# Side-chain substitutions in a helical minibinder against a Sorangium protein

The starting design was a 71-residue minibinder that laid two helices against its target, a water stress and hypersensitive response domain-containing protein from Sorangium.

Target sequence, possibly one domain of the protein: MRSPLLAAALSLVACSRPEPPTLKPEVAAVTAVTAQGIDLRVQIQAYNPNSVDLSTRSLKATVLLDGKIDVGTVTVPTPLKLRSKQWTRIDAPLSVKWQDLTSIAALAAQGRGVPYQVNGTVAIGGETLNVDVPFRLAGTLTQEQLVTVIGNSLPVLPLPGLR

Starting design: SRAKIRKKIRLLIKLFGAILRNQMRTYRKQLKENEGGDEALRARIKQKMKVLRIRMERLMKSLREQLAANA

Co-folded model of the target and the binder:
Amino acid sequence: MRSPLLAAALSLVACSRPEPPTLKPEVAAVTAVTAQGIDLRVQIQAYNPNSVDLSTRSLKATVLLDGKIDVGTVTVPTPLKLRSKQWTRIDAPLSVKWQDLTSIAALAAQGRGVPYQVNGTVAIGGETLNVDVPFRLAGTLTQEQLVTVIGNSLPVLPLPGLR
Amino acid sequence: SRAKIRKKIRLLIKLFGAILRNQMRTYRKQLKENEGGDEALRARIKQKMKVLRIRMERLMKSLREQLAANA
């Protein structure tokens, strides 16, 4: 082998490594509070720094009330194309069912707003990349929202808490 | 078991009663803080109080009926 310079010249072609998208969480807004659960709308900006298009597949989120009450985890399909070198808005509705109306009633009986956190991941991929990118959002569920939901539960919950 | 169901119903009645009292106190405080203020705001608060009382009293009545049915 008498041409080491030719082999070295070929190895100088740099490979560009795909990078995970950057998430900029914007809003976790409550859209409904019912006897069945809480509906939220999550808005996240995602930047694809790569030269190739990527796709979101799903958003997985856990909702925590008052820093301690795990309401539940939901996975929502979010099939969006993340175009190369662009920001894309992810707008995902979440519906999480109350596991125990008594716990929610106890929070509402405290007479204060209830902070919530939405902790989750966005599943993002393409042909050569498959990553879960984390996000965290927070907000406050007002006492009036909790009280209004409970007061409206008769049509949806004619025999409360026993099903 | 019926005993467990009754206990849960009694707890819910107690909690909903407390919720009603706390929110009414909040609305009354808002009315006092806006004494002589915006008439549209005060009317909205009074309407919310009326609606909340009706809805919560219906809910608690339904729970008391369920409690009696599971005696």

All structures and binding effects described here were computed, and experiments might show something different. In what follows, residues numbered above 100 belong to the target and the rest to the binder.

On helix 1, Leu11, Leu15, Phe16 and Ile19 covered a largely nonpolar target surface formed by Thr102, Ala105, Ala106, Ala108, Ala109, Val147 and Ile150. Further along, Asn22 hydrogen-bonded to the backbone of target Ala109, Gln23 to Gln143, and Tyr27 to Glu144. Helix 2 supplied a salt bridge from Lys48 to target Glu144, then ran along the target from Val147 to Leu159.

## 1. p.Gln66Tyr

The substitution p.Gln66Tyr was predicted to leave binding about the same. Gln66, near the end of helix 2, had rested against target Leu159, whereas tyrosine found no lasting partner. That contact apparently mattered little, and the starting design remained the running best.

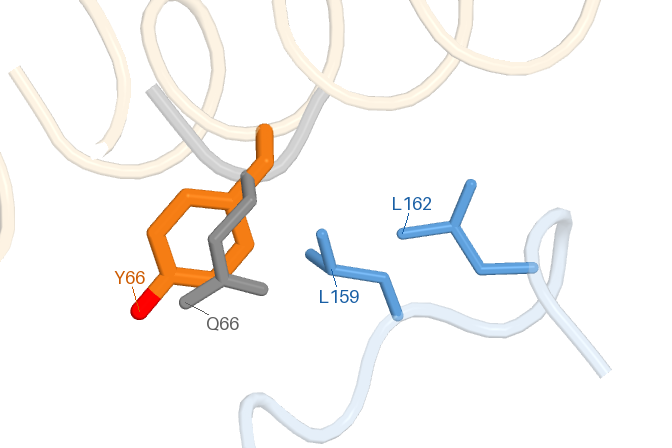
The p.Gln66Tyr site with target Leu159 and Leu162, showing the old side chain in gray, the new one in orange and target residues in blue. These views use one predicted model apiece and draw its polar contacts as dashes; the description keeps to bonds found in a majority of the models.

## 2. p.Leu20Tyr

On helix 1, p.Leu20Tyr was predicted to boost binding greatly. Leucine had made no persistent target contact, and tyrosine only grazed Ile150, too little to explain the gain alone. However, Phe16 now reached target Val149, and Ile19 and Leu52 both met Ile150, so the larger ring may have helped seat its nonpolar neighbors. This variant became the running best.

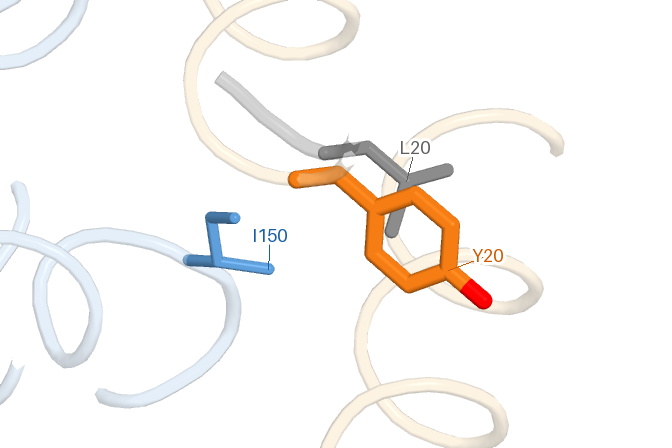
The p.Leu20Tyr site beside target Ile150.

## 3. p.Arg55Leu

Predicted binding was sharply diminished by p.Arg55Leu on helix 2. Arginine had lain against target Ile150, while leucine met Leu154 instead. Helix 1 also exchanged contacts, losing some with target Thr102, Ala105 and Ala106 and gaining others with Leu101, Ile104 and Ala109. This suggested that the short, branched side chain changed how the whole binder sat. Arg55 was retained.

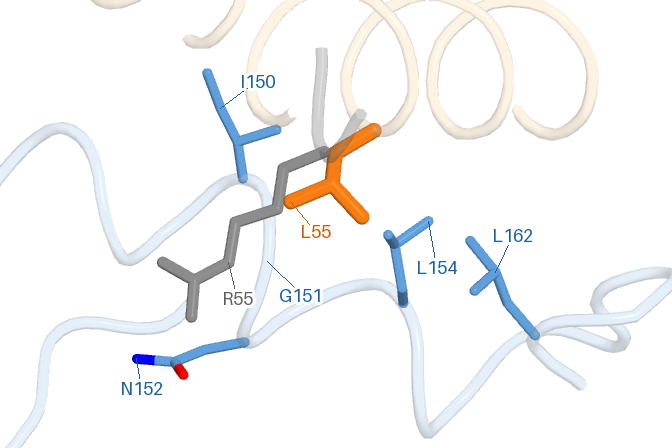
The p.Arg55Leu site with target Ile150, Gly151, Asn152 and Leu154.

## 4. p.Lys48Asn

With p.Lys48Asn, predicted binding was essentially unchanged. The salt bridge from helix 2 to target Glu144 gave way to a glancing contact, and Tyr27 lost its hydrogen bond to the same glutamate. Water competes for exposed polar groups, which may explain why these interactions were dispensable. The running best kept Lys48.

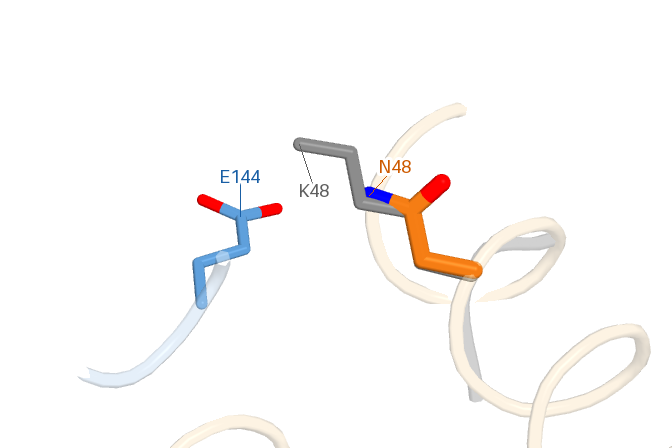
The p.Lys48Asn site beside target Glu144.

## 5. p.Arg55Lys

The p.Arg55Lys variant was expected to bind about as well as the running best. Lysine lay against target Gly151 in place of Ile150, and Ile19 also lost touch with Ile150. Set beside the leucine result, this implied that length, positive charge or both mattered more than arginine itself. The substitution was not carried forward.

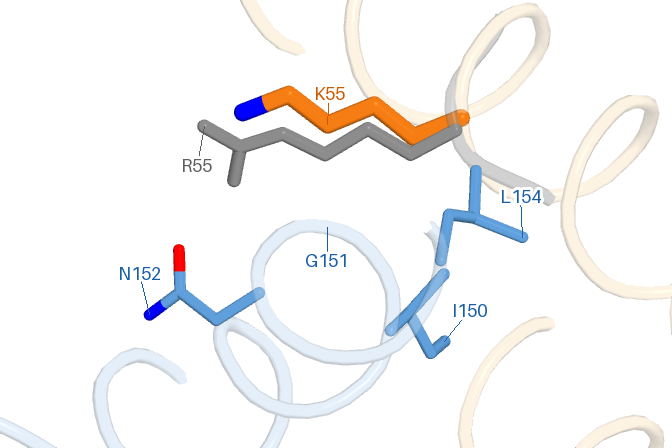
The p.Arg55Lys site with target Ile150, Gly151, Asn152 and Leu154.

## 6. p.Lys8Ala

Early in helix 1, p.Lys8Ala was predicted to diminish binding severely. Lys8 had leaned on target Leu162, and with alanine the binder could not be placed reliably. The hydrocarbon stem of lysine can cover a nonpolar neighbor, although this contact alone hardly explained so large a loss. Lys8 stayed.

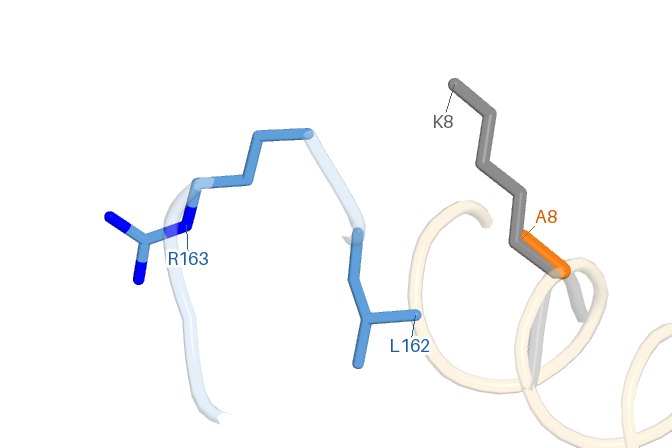
The p.Lys8Ala variant laid onto the earlier design's pose, with target Leu162 and Arg163.

## 7. p.Ile19Phe

Introducing p.Ile19Phe greatly diminished predicted binding. From the middle of helix 1, Ile19 had reached target Ala105, Ala108 and Ala109 on one side and Val147 and Ile150 on the other. The variant had no well-defined binding position, probably because a rigid ring was too large for this space. Isoleucine was kept.

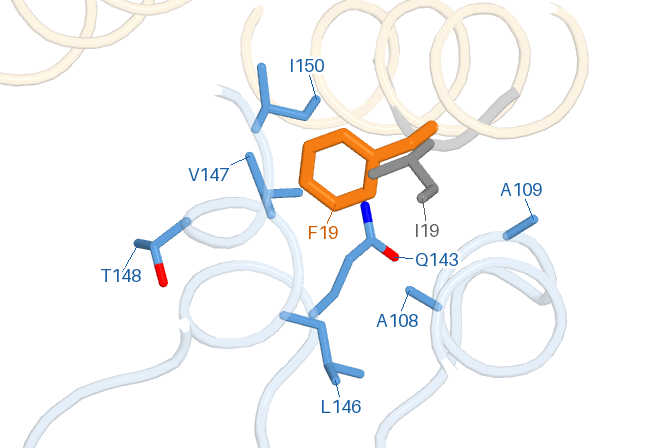
The p.Ile19Phe variant overlaid on the earlier design's pose, with target residues including Ala108, Ala109, Val147 and Ile150.

## 8. p.Gln23Lys

The substitution p.Gln23Lys was predicted to diminish binding strongly. Gln23, one helical turn beyond Ile19, had hydrogen-bonded to target Gln143 while resting on Val147. With lysine, the arrangement of the complex became uncertain. An amide can both donate and accept hydrogen bonds, and a charged group that only donates may have suited the site poorly. Gln23 remained.

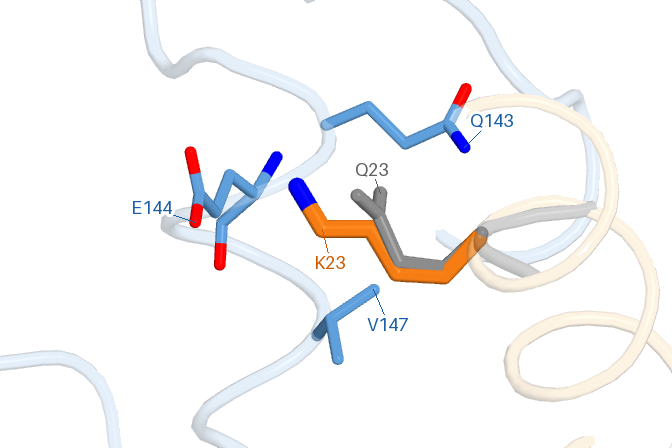
The p.Gln23Lys variant laid onto the earlier design's pose, with target Gln143, Glu144 and Val147.

## 9. p.Leu15Gly

Modelled binding was greatly diminished by p.Leu15Gly. Leucine had covered target Ala105 and Ala106, and no dependable complex emerged without it. Glycine removes that nonpolar cover and also tends to destabilize helices, so either effect could have contributed. The running best was unchanged.

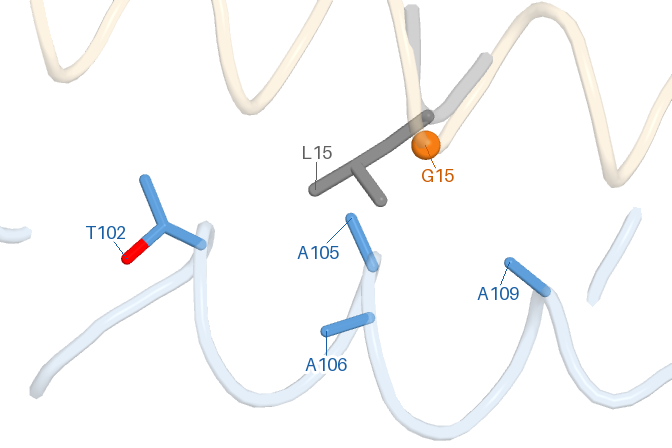
The p.Leu15Gly site with target Thr102, Ala105, Ala106 and Ala109.

## 10. p.Leu15Ile

At the same position, p.Leu15Ile was predicted to diminish binding steeply. The binder's placement was again unreliable, leaving no new contacts to interpret. Isoleucine matches leucine in size but branches closer to the backbone, a shape that may have fitted poorly over target Ala105 and Ala106. The variant was set aside.

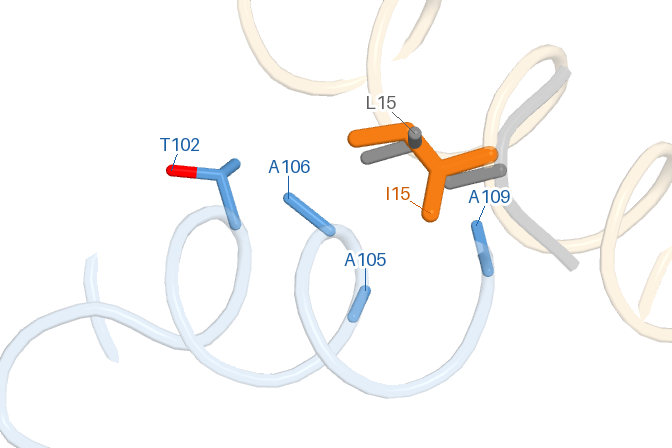
The p.Leu15Ile site with target Thr102, Ala105, Ala106 and Ala109.

## 11. p.Leu15Tyr

The substitution p.Leu15Tyr was predicted to boost binding. Tyrosine kept leucine's contacts with target Ala105 and Ala106 and extended to Thr102 and Ala109. Binder Ala18 also met Ala109, although Ile19 parted from Ile150. The small side chains of this target helix plausibly left a shallow surface for a long, flat residue with a polar tip. The new running best carried p.Leu15Tyr/p.Leu20Tyr.

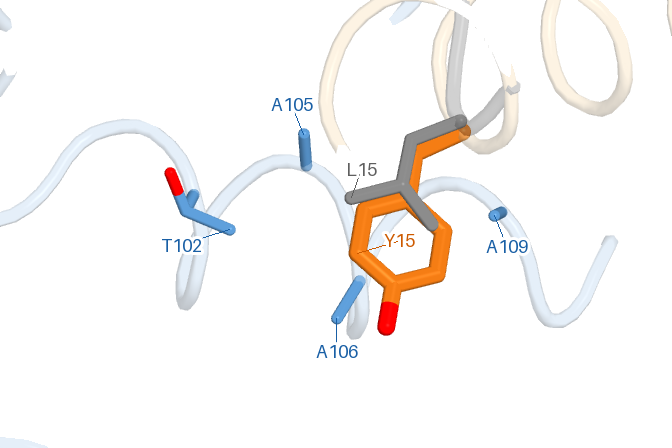
The p.Leu15Tyr site with target Thr102, Ala105, Ala106 and Ala109.

## 12. p.Ile19Phe

Tested with Tyr15 present, p.Ile19Phe again greatly diminished predicted binding. Isoleucine had still been nestled between the target's alanines and Val147, whereas phenylalanine gave no trustworthy placement. The apparent lack of room thus persisted despite the change one turn away, and Ile19 was retained.

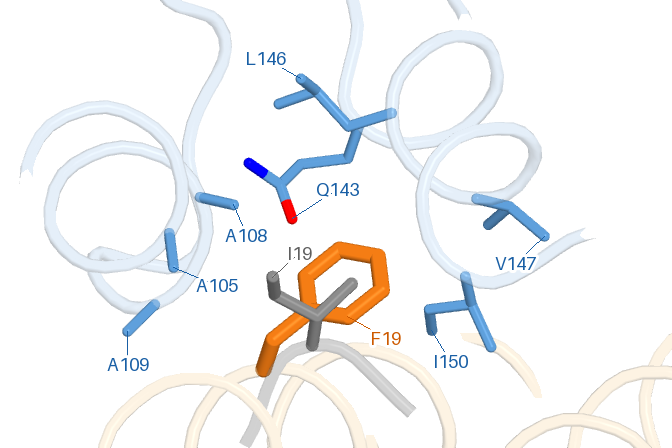
The p.Ile19Phe site with target residues including Ala105, Ala108, Ala109 and Val147.

## 13. p.Leu63Asp

Late in helix 2, p.Leu63Asp was predicted to diminish binding. Leucine had only brushed target Leu159, aspartate made no stable contact, and binder Ile9 lost its contact with target Leu162. A short acidic side chain probably suited this nonpolar loop poorly, and aspartate also favors helices less than leucine does. Leu63 stayed.

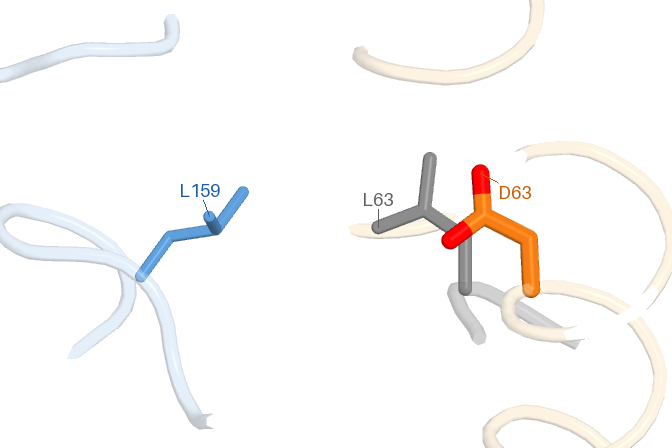
The p.Leu63Asp site beside target Leu159.

## 14. p.Tyr27Trp

Predicted binding was boosted by p.Tyr27Trp on helix 1. Tyrosine had by now only skimmed target Glu144, while tryptophan lay against it, perhaps because the broader ring covered more of the glutamate's carbon stem. Gln23 gained a hydrogen bond to the Glu144 backbone, and Leu59 and Ser62 reached target Pro155 and Leu154, respectively. Although Ile9 and Leu12 lost contact with target Leu162, this variant became the running best.

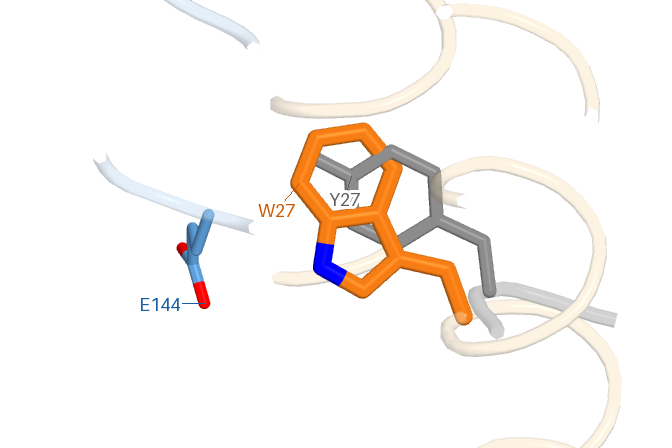
The p.Tyr27Trp site beside target Glu144.

## 15. p.Tyr15Phe

Removing a hydroxyl group through p.Tyr15Phe was predicted to diminish binding drastically. Tyr15 had stretched from target Thr102 to Ala109, but the phenylalanine variant could not be positioned with confidence. A ring alone therefore seemed insufficient. No hydrogen bond had been identified for the hydroxyl, so the contacts left its role unexplained. Tyr15 was kept.

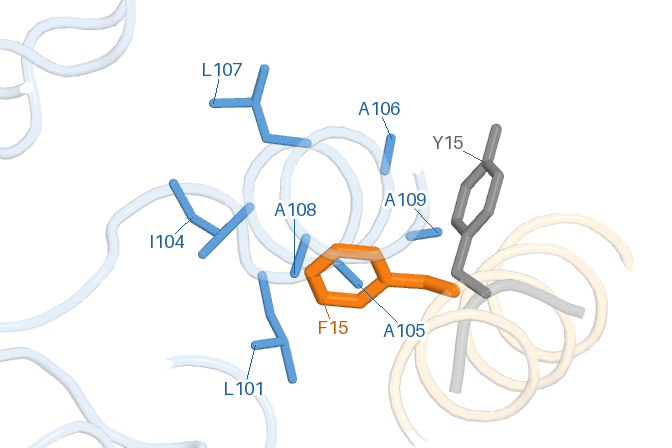
The p.Tyr15Phe variant overlaid on the earlier design's pose, with target residues including Ala105, Ala106 and Ala109.

## 16. p.Met56His

On helix 2, p.Met56His diminished predicted binding. Methionine had pressed against target Ile150, which histidine scarcely reached, and Ser62 lost its contact with target Leu154. A flexible nonpolar chain probably conformed to isoleucine better than a rigid polar ring could. The running best kept Met56.

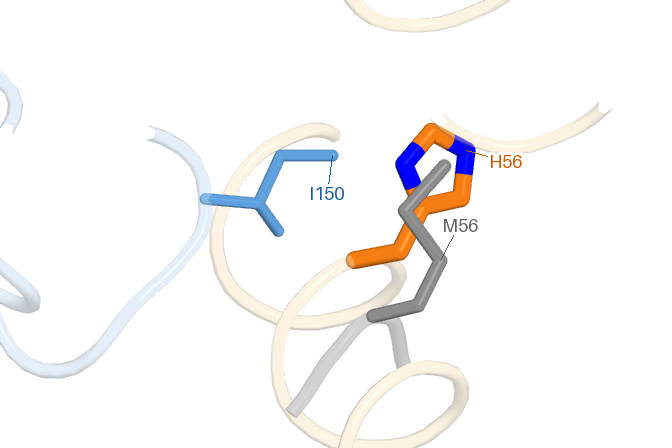
The p.Met56His site beside target Ile150.

## 17. p.Gln23Phe

The substitution p.Gln23Phe was predicted to diminish binding greatly. Phenylalanine touched target Gln143, Glu144 and Val147 but could not replace glutamine's hydrogen bond to the Glu144 backbone. The bond between the Asn22 backbone and target Gln143 also disappeared, while nonpolar contacts along helix 1 were reshuffled. Together with the lysine result, this pointed to a need for glutamine's particular shape and hydrogen bonding, and Gln23 stayed.

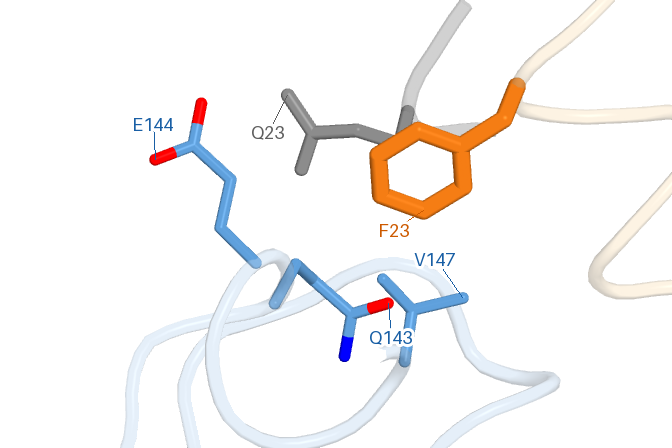
The p.Gln23Phe site with target Gln143, Glu144 and Val147.

## 18. p.Ile19Trp

With p.Ile19Trp, computed binding was severely diminished. Isoleucine had fitted among the target's alanines, Val147 and Ile150, whereas tryptophan left the binder's position unresolved. As with phenylalanine, crowding was the likely cause, and the substitution was not adopted.

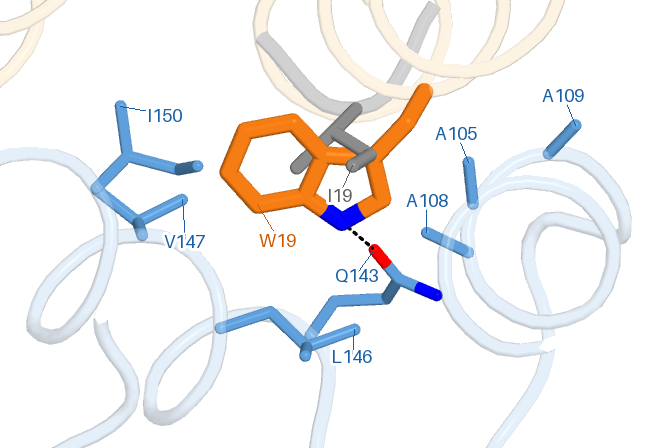
The p.Ile19Trp site with target residues including Ala105, Ala108, Ala109, Val147 and Ile150.

## The final design and the target's preferences

The best design overall was variant 14, carrying p.Leu15Tyr/p.Leu20Tyr/p.Tyr27Trp. Together, these substitutions were predicted to boost binding greatly over the start, and the interface was modelled with confidence.

Final design: SRAKIRKKIRLLIKYFGAIYRNQMRTWRKQLKENEGGDEALRARIKQKMKVLRIRMERLMKSLREQLAANA

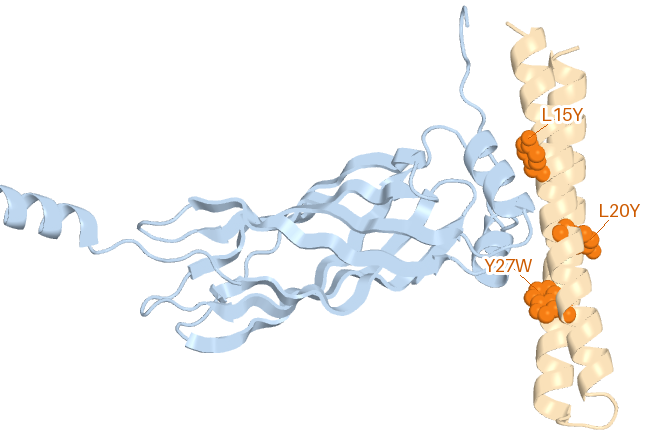
The whole final complex, with the target in pale blue, the binder in pale orange and the side chains that differ from the start as orange spheres.

The predictions favored a nonpolar core in which binder Ile19 fitted between the target's alanine-rich helix and Val147 and Ile150, supported around Ile150 by Phe16, Leu52, Met56 and Leu59. Aromatic residues were favored around that core: tyrosine at position 15 along the alanines, tyrosine at 20 near Ile150, and tryptophan at 27 against Glu144. The models also favored a hydrogen-bonding glutamine at 23, lysine over alanine at 8, and a long basic residue at 55. Positions 48 and 66 tolerated the substitutions tried.

On these predictions, the choices to avoid were large rings at 19, glycine, isoleucine or phenylalanine at 15, lysine or phenylalanine at 23, and leucine at 55. Positions 56 and 63 were better left nonpolar than changed to histidine and aspartate, respectively.